# Side-chain swaps in a nanobody against a YybH family protein

The nanobody covers a patch of a YybH family protein from Actinomycetes where strands, loops and a stretch of helix come together. Acidic side chains lie there among prolines, a histidine and several hydrophobic residues.

Target sequence: MSGVTDPATLPGVFADAFNSGDPAAVERLFEPGAVFVTEPGHLVSGAGRRQATGDFLRLGVPIAITLRHSYVSDDIALLIGDFVIAGTGPGGDPVHIEGTATDVARRGADGCWRYVIDNPPGTDR

Starting nanobody: DVQLQASGGGSVQAGGSLRLSCVASQNISIIWSMGWYRQVPGSQRERVALIPGDVTDLAGSVEGRFTISRDNAKNSIYLQMNNLKPEDSAVYYCRAYNGKAYWGQGTQVTVSS

Structure prediction before any mutation:
């Protein structure tokens, strides 16, 4: 699969990768230096981000994302999307996590857009 | 909704140790992030330690002295506090974030010189 050339499609491509359960597919959508906001006011990067993302993948519960807005300036995009992670998780526990993410993507030299800030808490306090 | 019950506070002399426990009302393996905050009167709550998934992160002021851990079988997280100092005195709160913040009641830690 070629990279993402329209930043407005990135959340859908992410959802597909996430739902495939393939960590490599998910990680290709992030810059190596990308950060993940684990809760309001706190972020992780590098190996910590990869582990945090992997923890969500290991839930085995699908994500659905509806893009609300895409704002693009040059090589920077602000992507606002509503997400739901819902289903049956490990041990049969019900999972329901939802919110409105405010993510940032950047177009690289190869013309492909990747996440640089993954912020599922959005504007939560 | 996630309900949190914190325990393990108390009084100790400087250099001592305490272990805080926090029990959640739902399976912690599916909770986004859990952790410990503390507050002294007149100040905002400050982050002490987080355990989002299997990743741990400690505030610089407690790194090397405190350890956060989880036990999924008991739906619990723990804060092991070693080499306690008077400036560690505070009310400690357990917090879960799972699309929304949930707070436990505080447990007082008092460290005397």
């Amino acid at each position: 699969m070629s990279g993402v050339t329209d930043p407005a499609t990135l959340p859908g491509v992410f959802a597909d990768a996430f739902n495939s359960g393939d960590p490599a597919a998910v990680e290709r959508l992030f810059e190596p230096g990308a950060v993940f906001v684990t809760e309001p006011g706190h972020l992780v990067s590098g190996a910590g981000r990869r582990q945090a993302t992997g923890d969500f993948l290991r839930l085995g519960v699908p994500i659905a994302i509806t893009l609300r807005h895409s704002y693009v300036s040059d090589d920077i995009a602000l992507l606002i999307g509503d997400f739901v992670i819902a289903g049956t998780g490990p041990g049969g526990d019900p999972v329901h996590i939802e919110g409105t993410a405010t993510d940032v993507a950047r177009r690289g030299a190869d013309g492909c857009w990747r996440y640089v800030i993954d912020n599922p808490p959005g504007t939560d306090r | 909704d996630v309900q949190l019950q914190a325990s393990g506070g108390g009084s100790v002399q400087a250099g001592g140790s305490l272990r805080l426990s926090c029990v959640a009302s739902q399976n912690i393996s599916i909770i986004w992030s859990m952790g410990w905050y503390r507050q002294v009167p007149g100040s905002q709550r400050e982050r002490v330690a987080l355990i989002p998934g299997d990743v741990t992160d400690l505030a610089g002021s407690v790194e090397g002295r405190f350890t956060i851990s989880r036990d999924n079988a008991k739906n619990s997280i723990y804060l092991q506090m070693n080499n306690l100092k008077p400036e560690d005195s505070a009310v400690y709160y357990c917090r879960a974030y799972n699309g929304k913040a949930y707070w436990g009641q505080g447990t007082q830690v008092t460290v005397s010189s």

Every structure and outcome here comes from computation, with no binding measured. Residues are numbered sequentially along each chain, not by an antibody scheme. All swaps are in the binder, and each candidate is built from and compared with the best design so far.

At the start, binder Ser33, Tyr37 and Arg95 make polar contacts with target Glu39, and Tyr97 lies against it. The binder's second recognition loop, CDR2, reaches target Thr38, His42, Gln51 and Asp55.

## Pro52 to Ile, Tyr97 to Ile, Gly99 to Lys

These swaps in CDR2 and CDR3 make a candidate that ranks far lower. In the starting binder, Pro52 rests on target Thr38 and Gly99 grazes target Glu98 and Asp124. Tyr97 covers target Glu39, Pro40, Pro121 and Asp124, hydrogen bonding to the last. Isoleucine has neither its ring nor its hydroxyl, but with no reliable model of the new complex, the cause stays open.

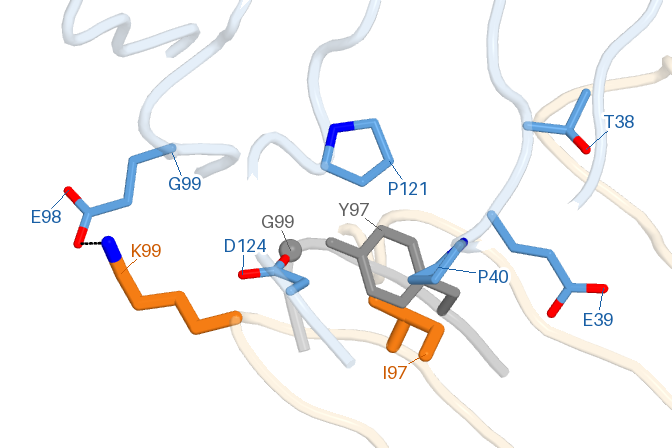
Tyr97 to Ile and Gly99 to Lys near target Glu39, Pro40, Glu98 and Asp124, with old side chains gray, new ones orange and target residues blue. Only one of the repeated predictions is pictured each time, with dashes for its possible hydrogen bonds; the text follows the consensus of the predictions, so the two can differ.

## Ile30 to Asp, Ser33 to Phe, Asp54 to Ser

Changed in CDR1 and CDR2, this candidate underperforms badly in silico. Originally, binder Ile30 brushes target Leu59, Ser33 hydrogen bonds to target Glu39, and Asp54 makes a backbone hydrogen bond with target Asp55 despite their like charges. The variant has no dependable pose. Phenylalanine may crowd the serine's site, and its side chain cannot replace the hydrogen bond.

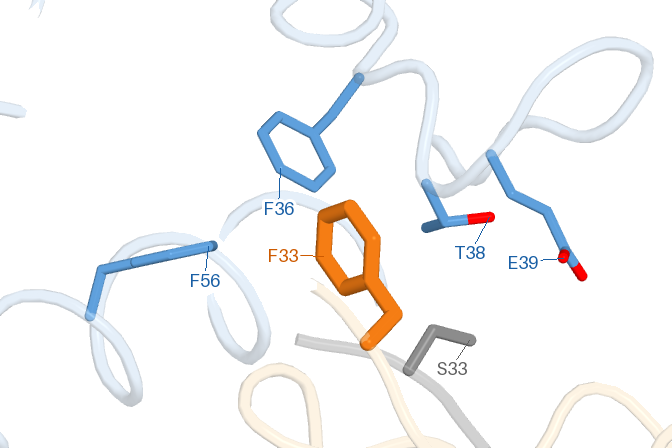
Ser33 to Phe beside target Phe36, Thr38, Glu39 and Phe56.

## Leu50 to Val, Asp54 to Tyr, Tyr97 to Phe

This combination is expected to be a much weaker binder, and the starting design stays. Valine shortens the CDR2 side chain lying on target Glu39 and His42, tyrosine adds bulk near target Asp55, and phenylalanine removes the hydroxyl available to target Asp124. Any could matter, since the complex cannot be modelled with confidence.

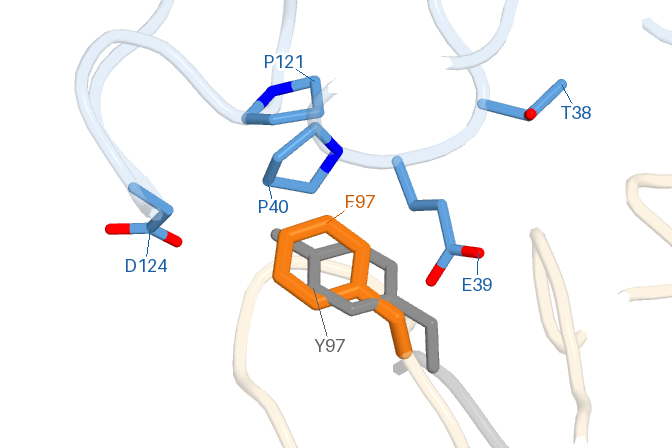
Tyr97 to Phe among target Glu39, Pro40, Pro121 and Asp124.

## Ile30 to Arg, Ile31 to Val, Val55 to Asp

With these swaps in CDR1 and CDR2, the candidate ranks higher and becomes the best design so far. Where binder Ile30 only skimmed target Leu59, Arg30 forms a salt bridge with target Asp55, although it also nears the like-charged target Arg58. Binder Ile31 had no lasting contact, whereas Val31 nestles against target Asp55, Phe56 and Leu59. Binder position 55 lets go of target Gln51, and the unfavorable approach of binder Asp54 to target Asp55 disappears. A better match to the helix plausibly explains the gain, which belongs to the swaps as a set.

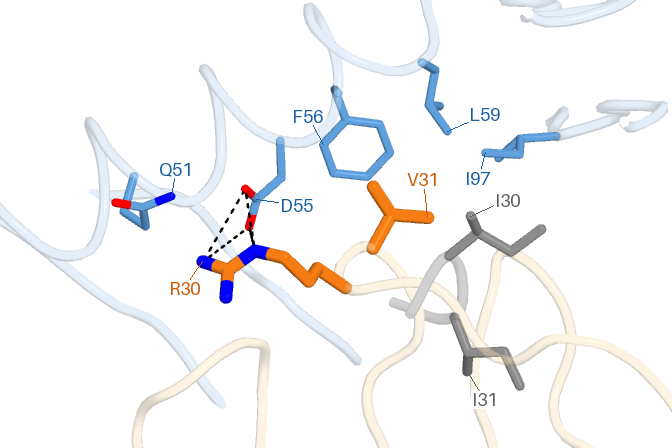
Ile30 to Arg and Ile31 to Val by target Asp55, Phe56 and Leu59, with the old binder laid onto the new pose.

## Ser29 to Asp, Pro52 to Phe, Tyr97 to Glu

A swap in each CDR gives a candidate computed to be strongly unfavorable, with no trustworthy pose. Beforehand, binder Ser29 just reaches target Leu59, and Pro52 lies on target Thr38 and His42. Glutamate at binder position 97 would put negative charge near target Glu39 and Asp124, so repulsion is one possible cause.

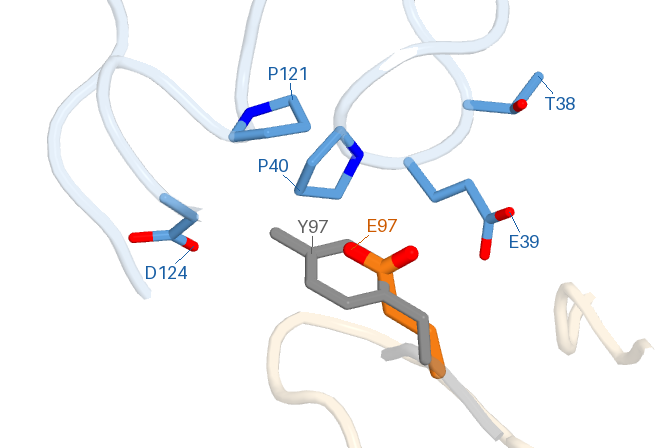
Tyr97 to Glu near target Glu39 and Asp124, with the variant laid onto the earlier design's pose.

## Ser33 to Arg, Leu50 to Tyr, Tyr97 to Phe

This candidate, also altered in every CDR, ranks far below the best design so far. All the replaced side chains touch target Glu39. Arginine might complement that acid, but it needs far more room than serine, and the bond from binder Tyr97 to target Asp124 is sacrificed too. The model is too uncertain to separate these effects.

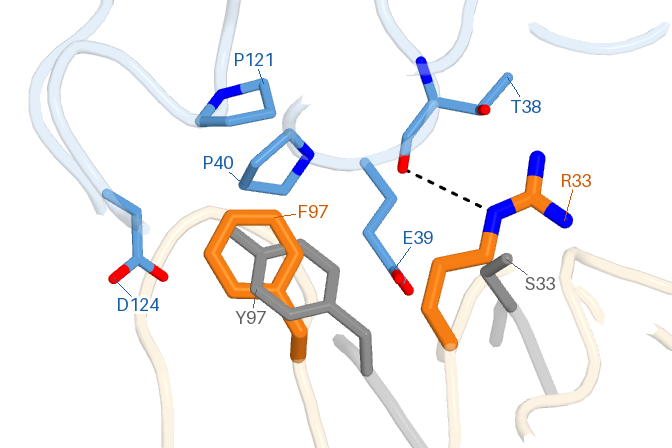
Ser33 to Arg and Tyr97 to Phe around target Thr38, Glu39 and Asp124.

## Arg30 to Ile, Arg95 to His, Tyr97 to Phe

The result of these CDR1 and CDR3 swaps is expected to bind much more weakly. Binder Ile30 still touches target Asp55 but cannot form a salt bridge. His95 trades the salt bridge with target Glu39 for a hydrogen bond. Phe97 stays on target Glu39, Pro40 and Pro121 but loses the bond to Asp124. Much of the packing survives, which suggests that the polar losses are collectively responsible.

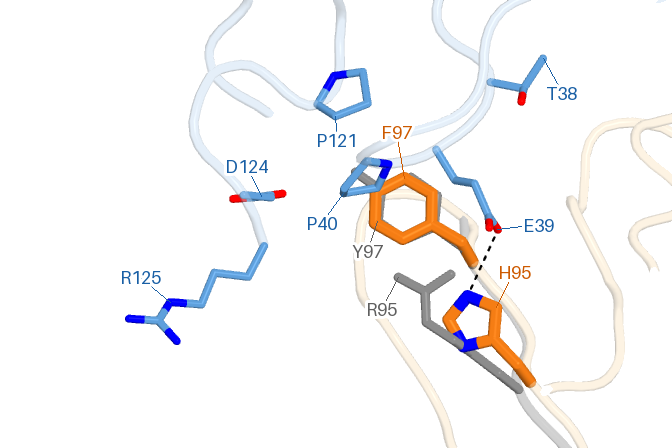
Arg95 to His and Tyr97 to Phe near target Glu39, Pro121 and Asp124.

## Tyr97 to Val

On its own, Tyr97 to Val underperforms in silico. The short CDR3 side chain still touches target Glu39 but no longer reaches Pro40, Pro121 or Asp124. Elsewhere, binder Trp32, Asn98 and Lys100 gain contacts with target Ile97, Phe56 and Glu98 respectively, while CDR2 loosens on target Thr38 and His42. The additions apparently do not compensate. This swap isolates the value of the tyrosine, though it does not separate ring from hydroxyl.

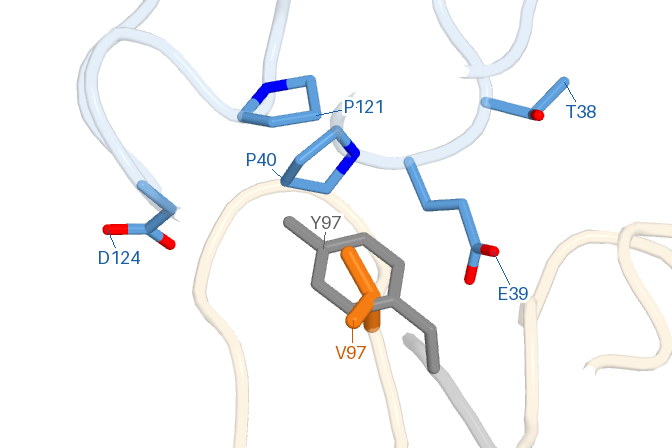
Tyr97 to Val among target Glu39, Pro40, Pro121 and Asp124.

## Leu50 to Glu, Asp57 to Ala, Tyr97 to Leu

These CDR2 and CDR3 swaps rank far lower and yield no credible pose. Binder Glu50 would set an acid beside target Glu39, Ala57 cannot keep the aspartate's hydrogen bond to target His42, and Leu97 lacks the tyrosine's reach. Each is a plausible contributor.

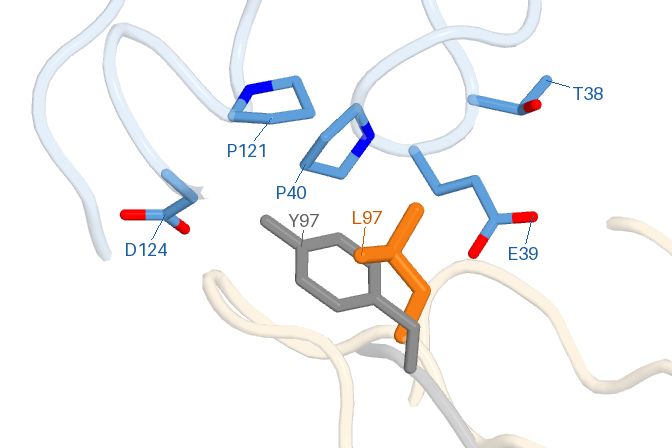
Tyr97 to Leu beside target Glu39, Pro40, Pro121 and Asp124.

## Leu50 to Arg

Leu50 to Arg ranks about level with the best design so far, so leucine stays. The arginine leaves target His42, forms a salt bridge with target Glu39 and hydrogen bonds to the backbone of target Pro40. Binder Asp55 takes over the hydrogen bond to target His42 from Asp57, and Tyr97 slips off target Pro121. Gains and losses seem to cancel, so an added salt bridge need not improve a design.

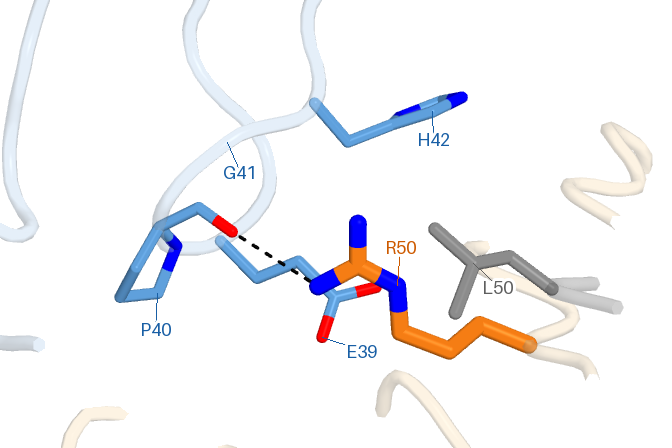
Leu50 to Arg along target Glu39, Pro40, Gly41 and His42.

## Ser29 to Glu

The CDR1 swap Ser29 to Glu is computed to be unfavorable. The serine has only a glancing contact with target Leu59, while the longer glutamate carries negative charge toward target Asp93. Repulsion is the likely cost, even at the edge of the interface.

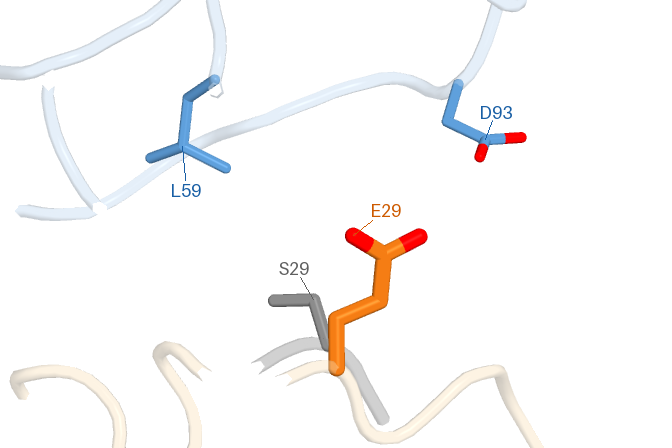
Ser29 to Glu near target Leu59 and Asp93.

## Asn98 to Leu

Asn98 to Leu outperforms the best design so far in silico and is carried forward. The CDR3 asparagine rests on target Ile97, and leucine keeps that contact while adding target Phe56. Both neighbors are hydrophobic, so a nonpolar side chain probably suits them better than an amide, which is costly to remove from water.

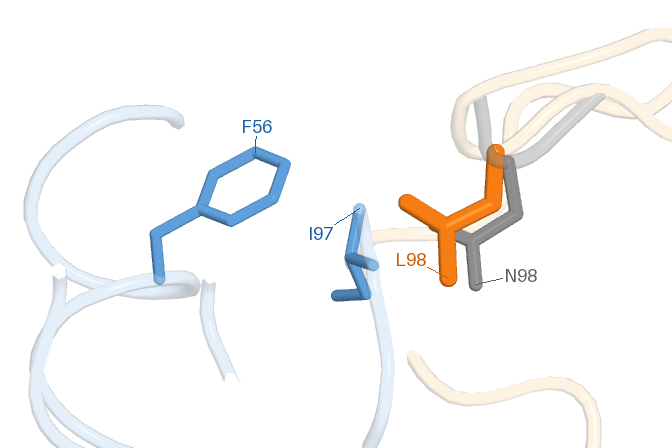
Asn98 to Leu against target Phe56 and Ile97.

## Leu50 to Tyr, Pro52 to Tyr, Arg95 to Ser

This CDR2 and CDR3 combination is expected to be a stronger binder and becomes the best design so far. Binder Tyr50 keeps the leucine's contacts with target Glu39 and His42 and adds a hydrogen bond to target Thr38. Tyr52 gives up the proline's contact with target His42 but spreads across target Phe36, Thr38 and Ala52. Binder Ser33 and Asp55 also settle onto target Thr38 and Val44, respectively.

Meanwhile, binder Ser95 abandons the salt bridge with target Glu39, and Asp57 loses its hydrogen bond to target His42. Broader packing may outweigh those losses, though no single swap can take the credit.

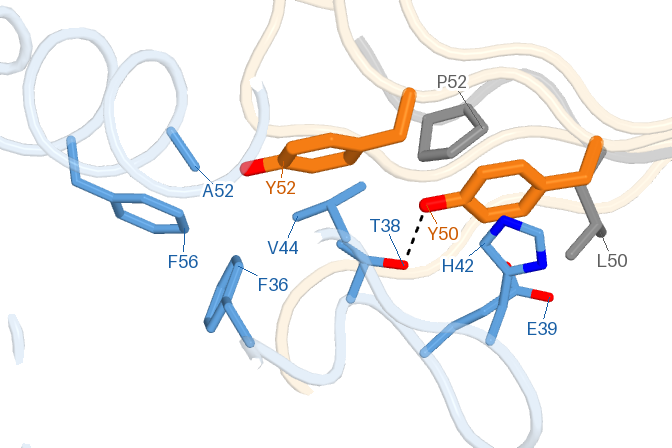
Leu50 to Tyr and Pro52 to Tyr over target Phe36, Thr38, His42 and Ala52.

## Ser33 to Asp

Ser33 to Asp alone ranks far lower, and the binder can no longer be placed with confidence. The CDR1 serine fits against target Thr38 and hydrogen bonds to target Glu39, where aspartate would bring acid against acid. Together with the phenylalanine and arginine candidates, this suggests a site suited to a small, neutral hydrogen bond donor.

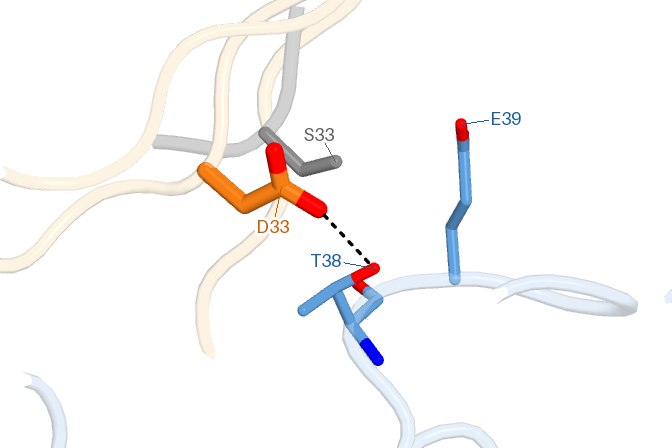
Ser33 to Asp beside target Thr38 and Glu39.

## Tyr50 to Leu

Tyr50 to Leu is computed to be favorable, and the swap is kept. Leucine drops the packing and hydrogen bond with target Thr38 while remaining on target Glu39 and His42. The contacts do not explain the improvement. It does imply that the earlier gain comes from binder Tyr52, Ser95 or both, rather than from Tyr50.

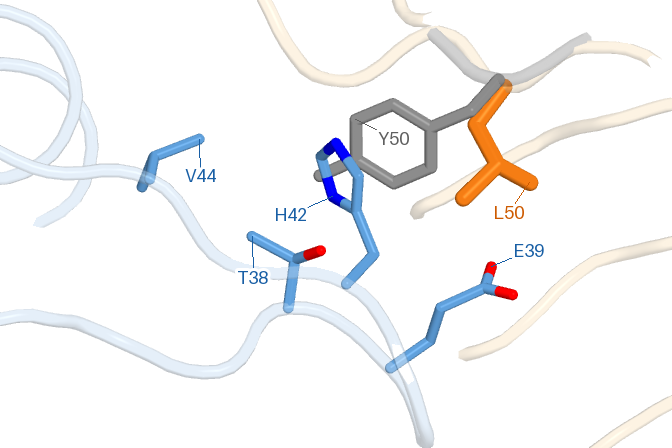
Tyr50 to Leu near target Thr38, Glu39, His42 and Val44.

## Val31 to Met, Asp54 to His, Tyr97 to Val

With a swap in each CDR, this candidate underperforms heavily in silico and lacks a reliable pose. Methionine lengthens a side chain already seated on target Asp55 and Phe56, while binder Asp54 only skirts target Gln51. Val97 was unfavorable alone in an earlier design, so it probably contributes here.

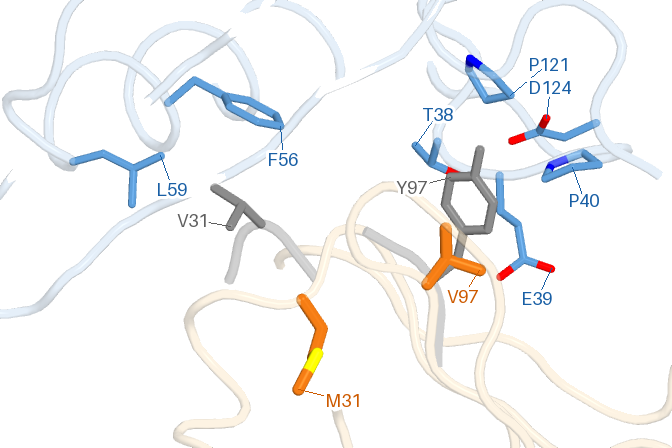
Val31 to Met and Tyr97 to Val near target Phe56, Glu39 and Asp124, with the variant laid onto the earlier design's pose.

## Asp54 to Thr, Tyr97 to Phe, Leu98 to Ser

A much weaker binder is expected from these CDR2 and CDR3 swaps. Binder position 54 has little contact to lose, but Phe97 lacks the hydroxyl for target Asp124, and Ser98 offers little nonpolar surface to target Phe56 and Ile97. No convincing pose emerges to confirm either explanation.

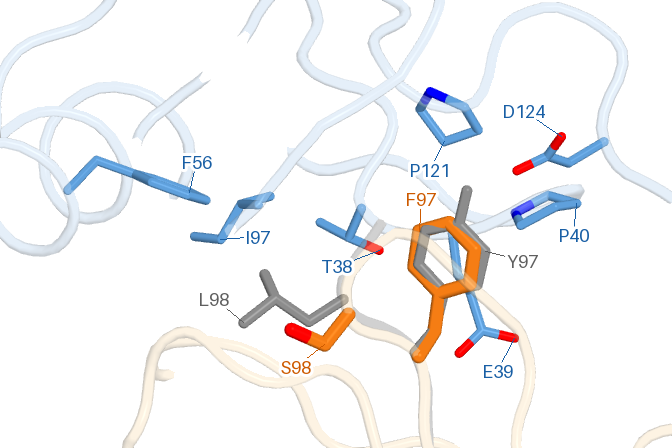
Tyr97 to Phe and Leu98 to Ser near target Asp124, Phe56 and Ile97, with the variant laid onto the earlier design's pose.

## Asp57 to Asn

Asp57 to Asn leaves the ranking essentially unchanged and is not kept. Both CDR2 side chains lean on target His42 and have similar shapes, so the negative charge seems to matter little here.

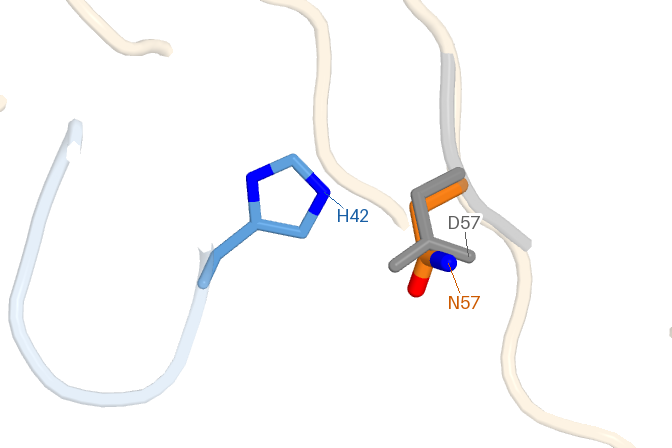
Asp57 to Asn against target His42.

## The best design and what this target wants

The best design overall is the Tyr50 to Leu candidate, which ranks far above the start and has a confidently predicted interface. It differs from the starting nanobody by Arg30, Val31, Tyr52, Asp55, Ser95 and Leu98.

Final nanobody: DVQLQASGGGSVQAGGSLRLSCVASQNISRVWSMGWYRQVPGSQRERVALIYGDDTDLAGSVEGRFTISRDNAKNSIYLQMNNLKPEDSAVYYCSAYLGKAYWGQGTQVTVSS

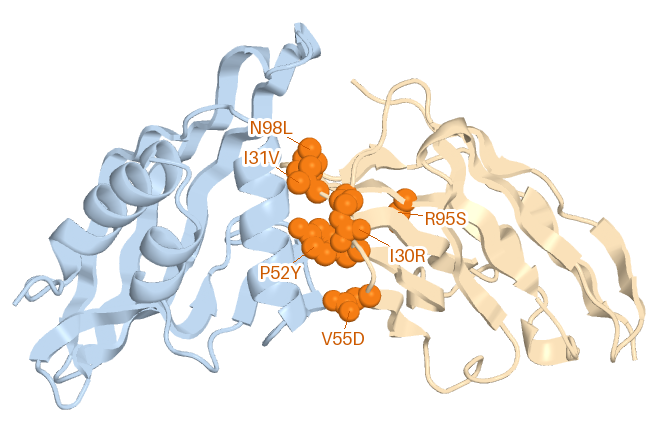
The whole final complex, with the target pale blue, the binder pale orange and side chains that differ from the start as orange spheres.

The predictions favor surrounding target Glu39 with neutral hydrogen bond donors, binder Ser33 and framework Tyr37, while the salt bridge from Arg95 appears dispensable. They also favor binder Tyr97, with its ring on target Glu39, Pro40 and Pro121 and its hydroxyl at Asp124. Every candidate replacing it ranks lower, although only valine is tried alone.

Around that center, the models prefer leucine at binder position 98 for target Phe56 and Ile97, and leucine over tyrosine at 50. Other favored choices arrive in combinations: positive Arg30 for target Asp55, compact Val31 for target Phe56, and aromatic Tyr52 for target Phe36, Thr38 and Ala52.

The predictions argue against acids at binder positions 29 and 33, against shrinking Tyr97 and, less directly, against bulk at 33. An extra salt bridge or hydrogen bond does not by itself guarantee stronger predicted binding.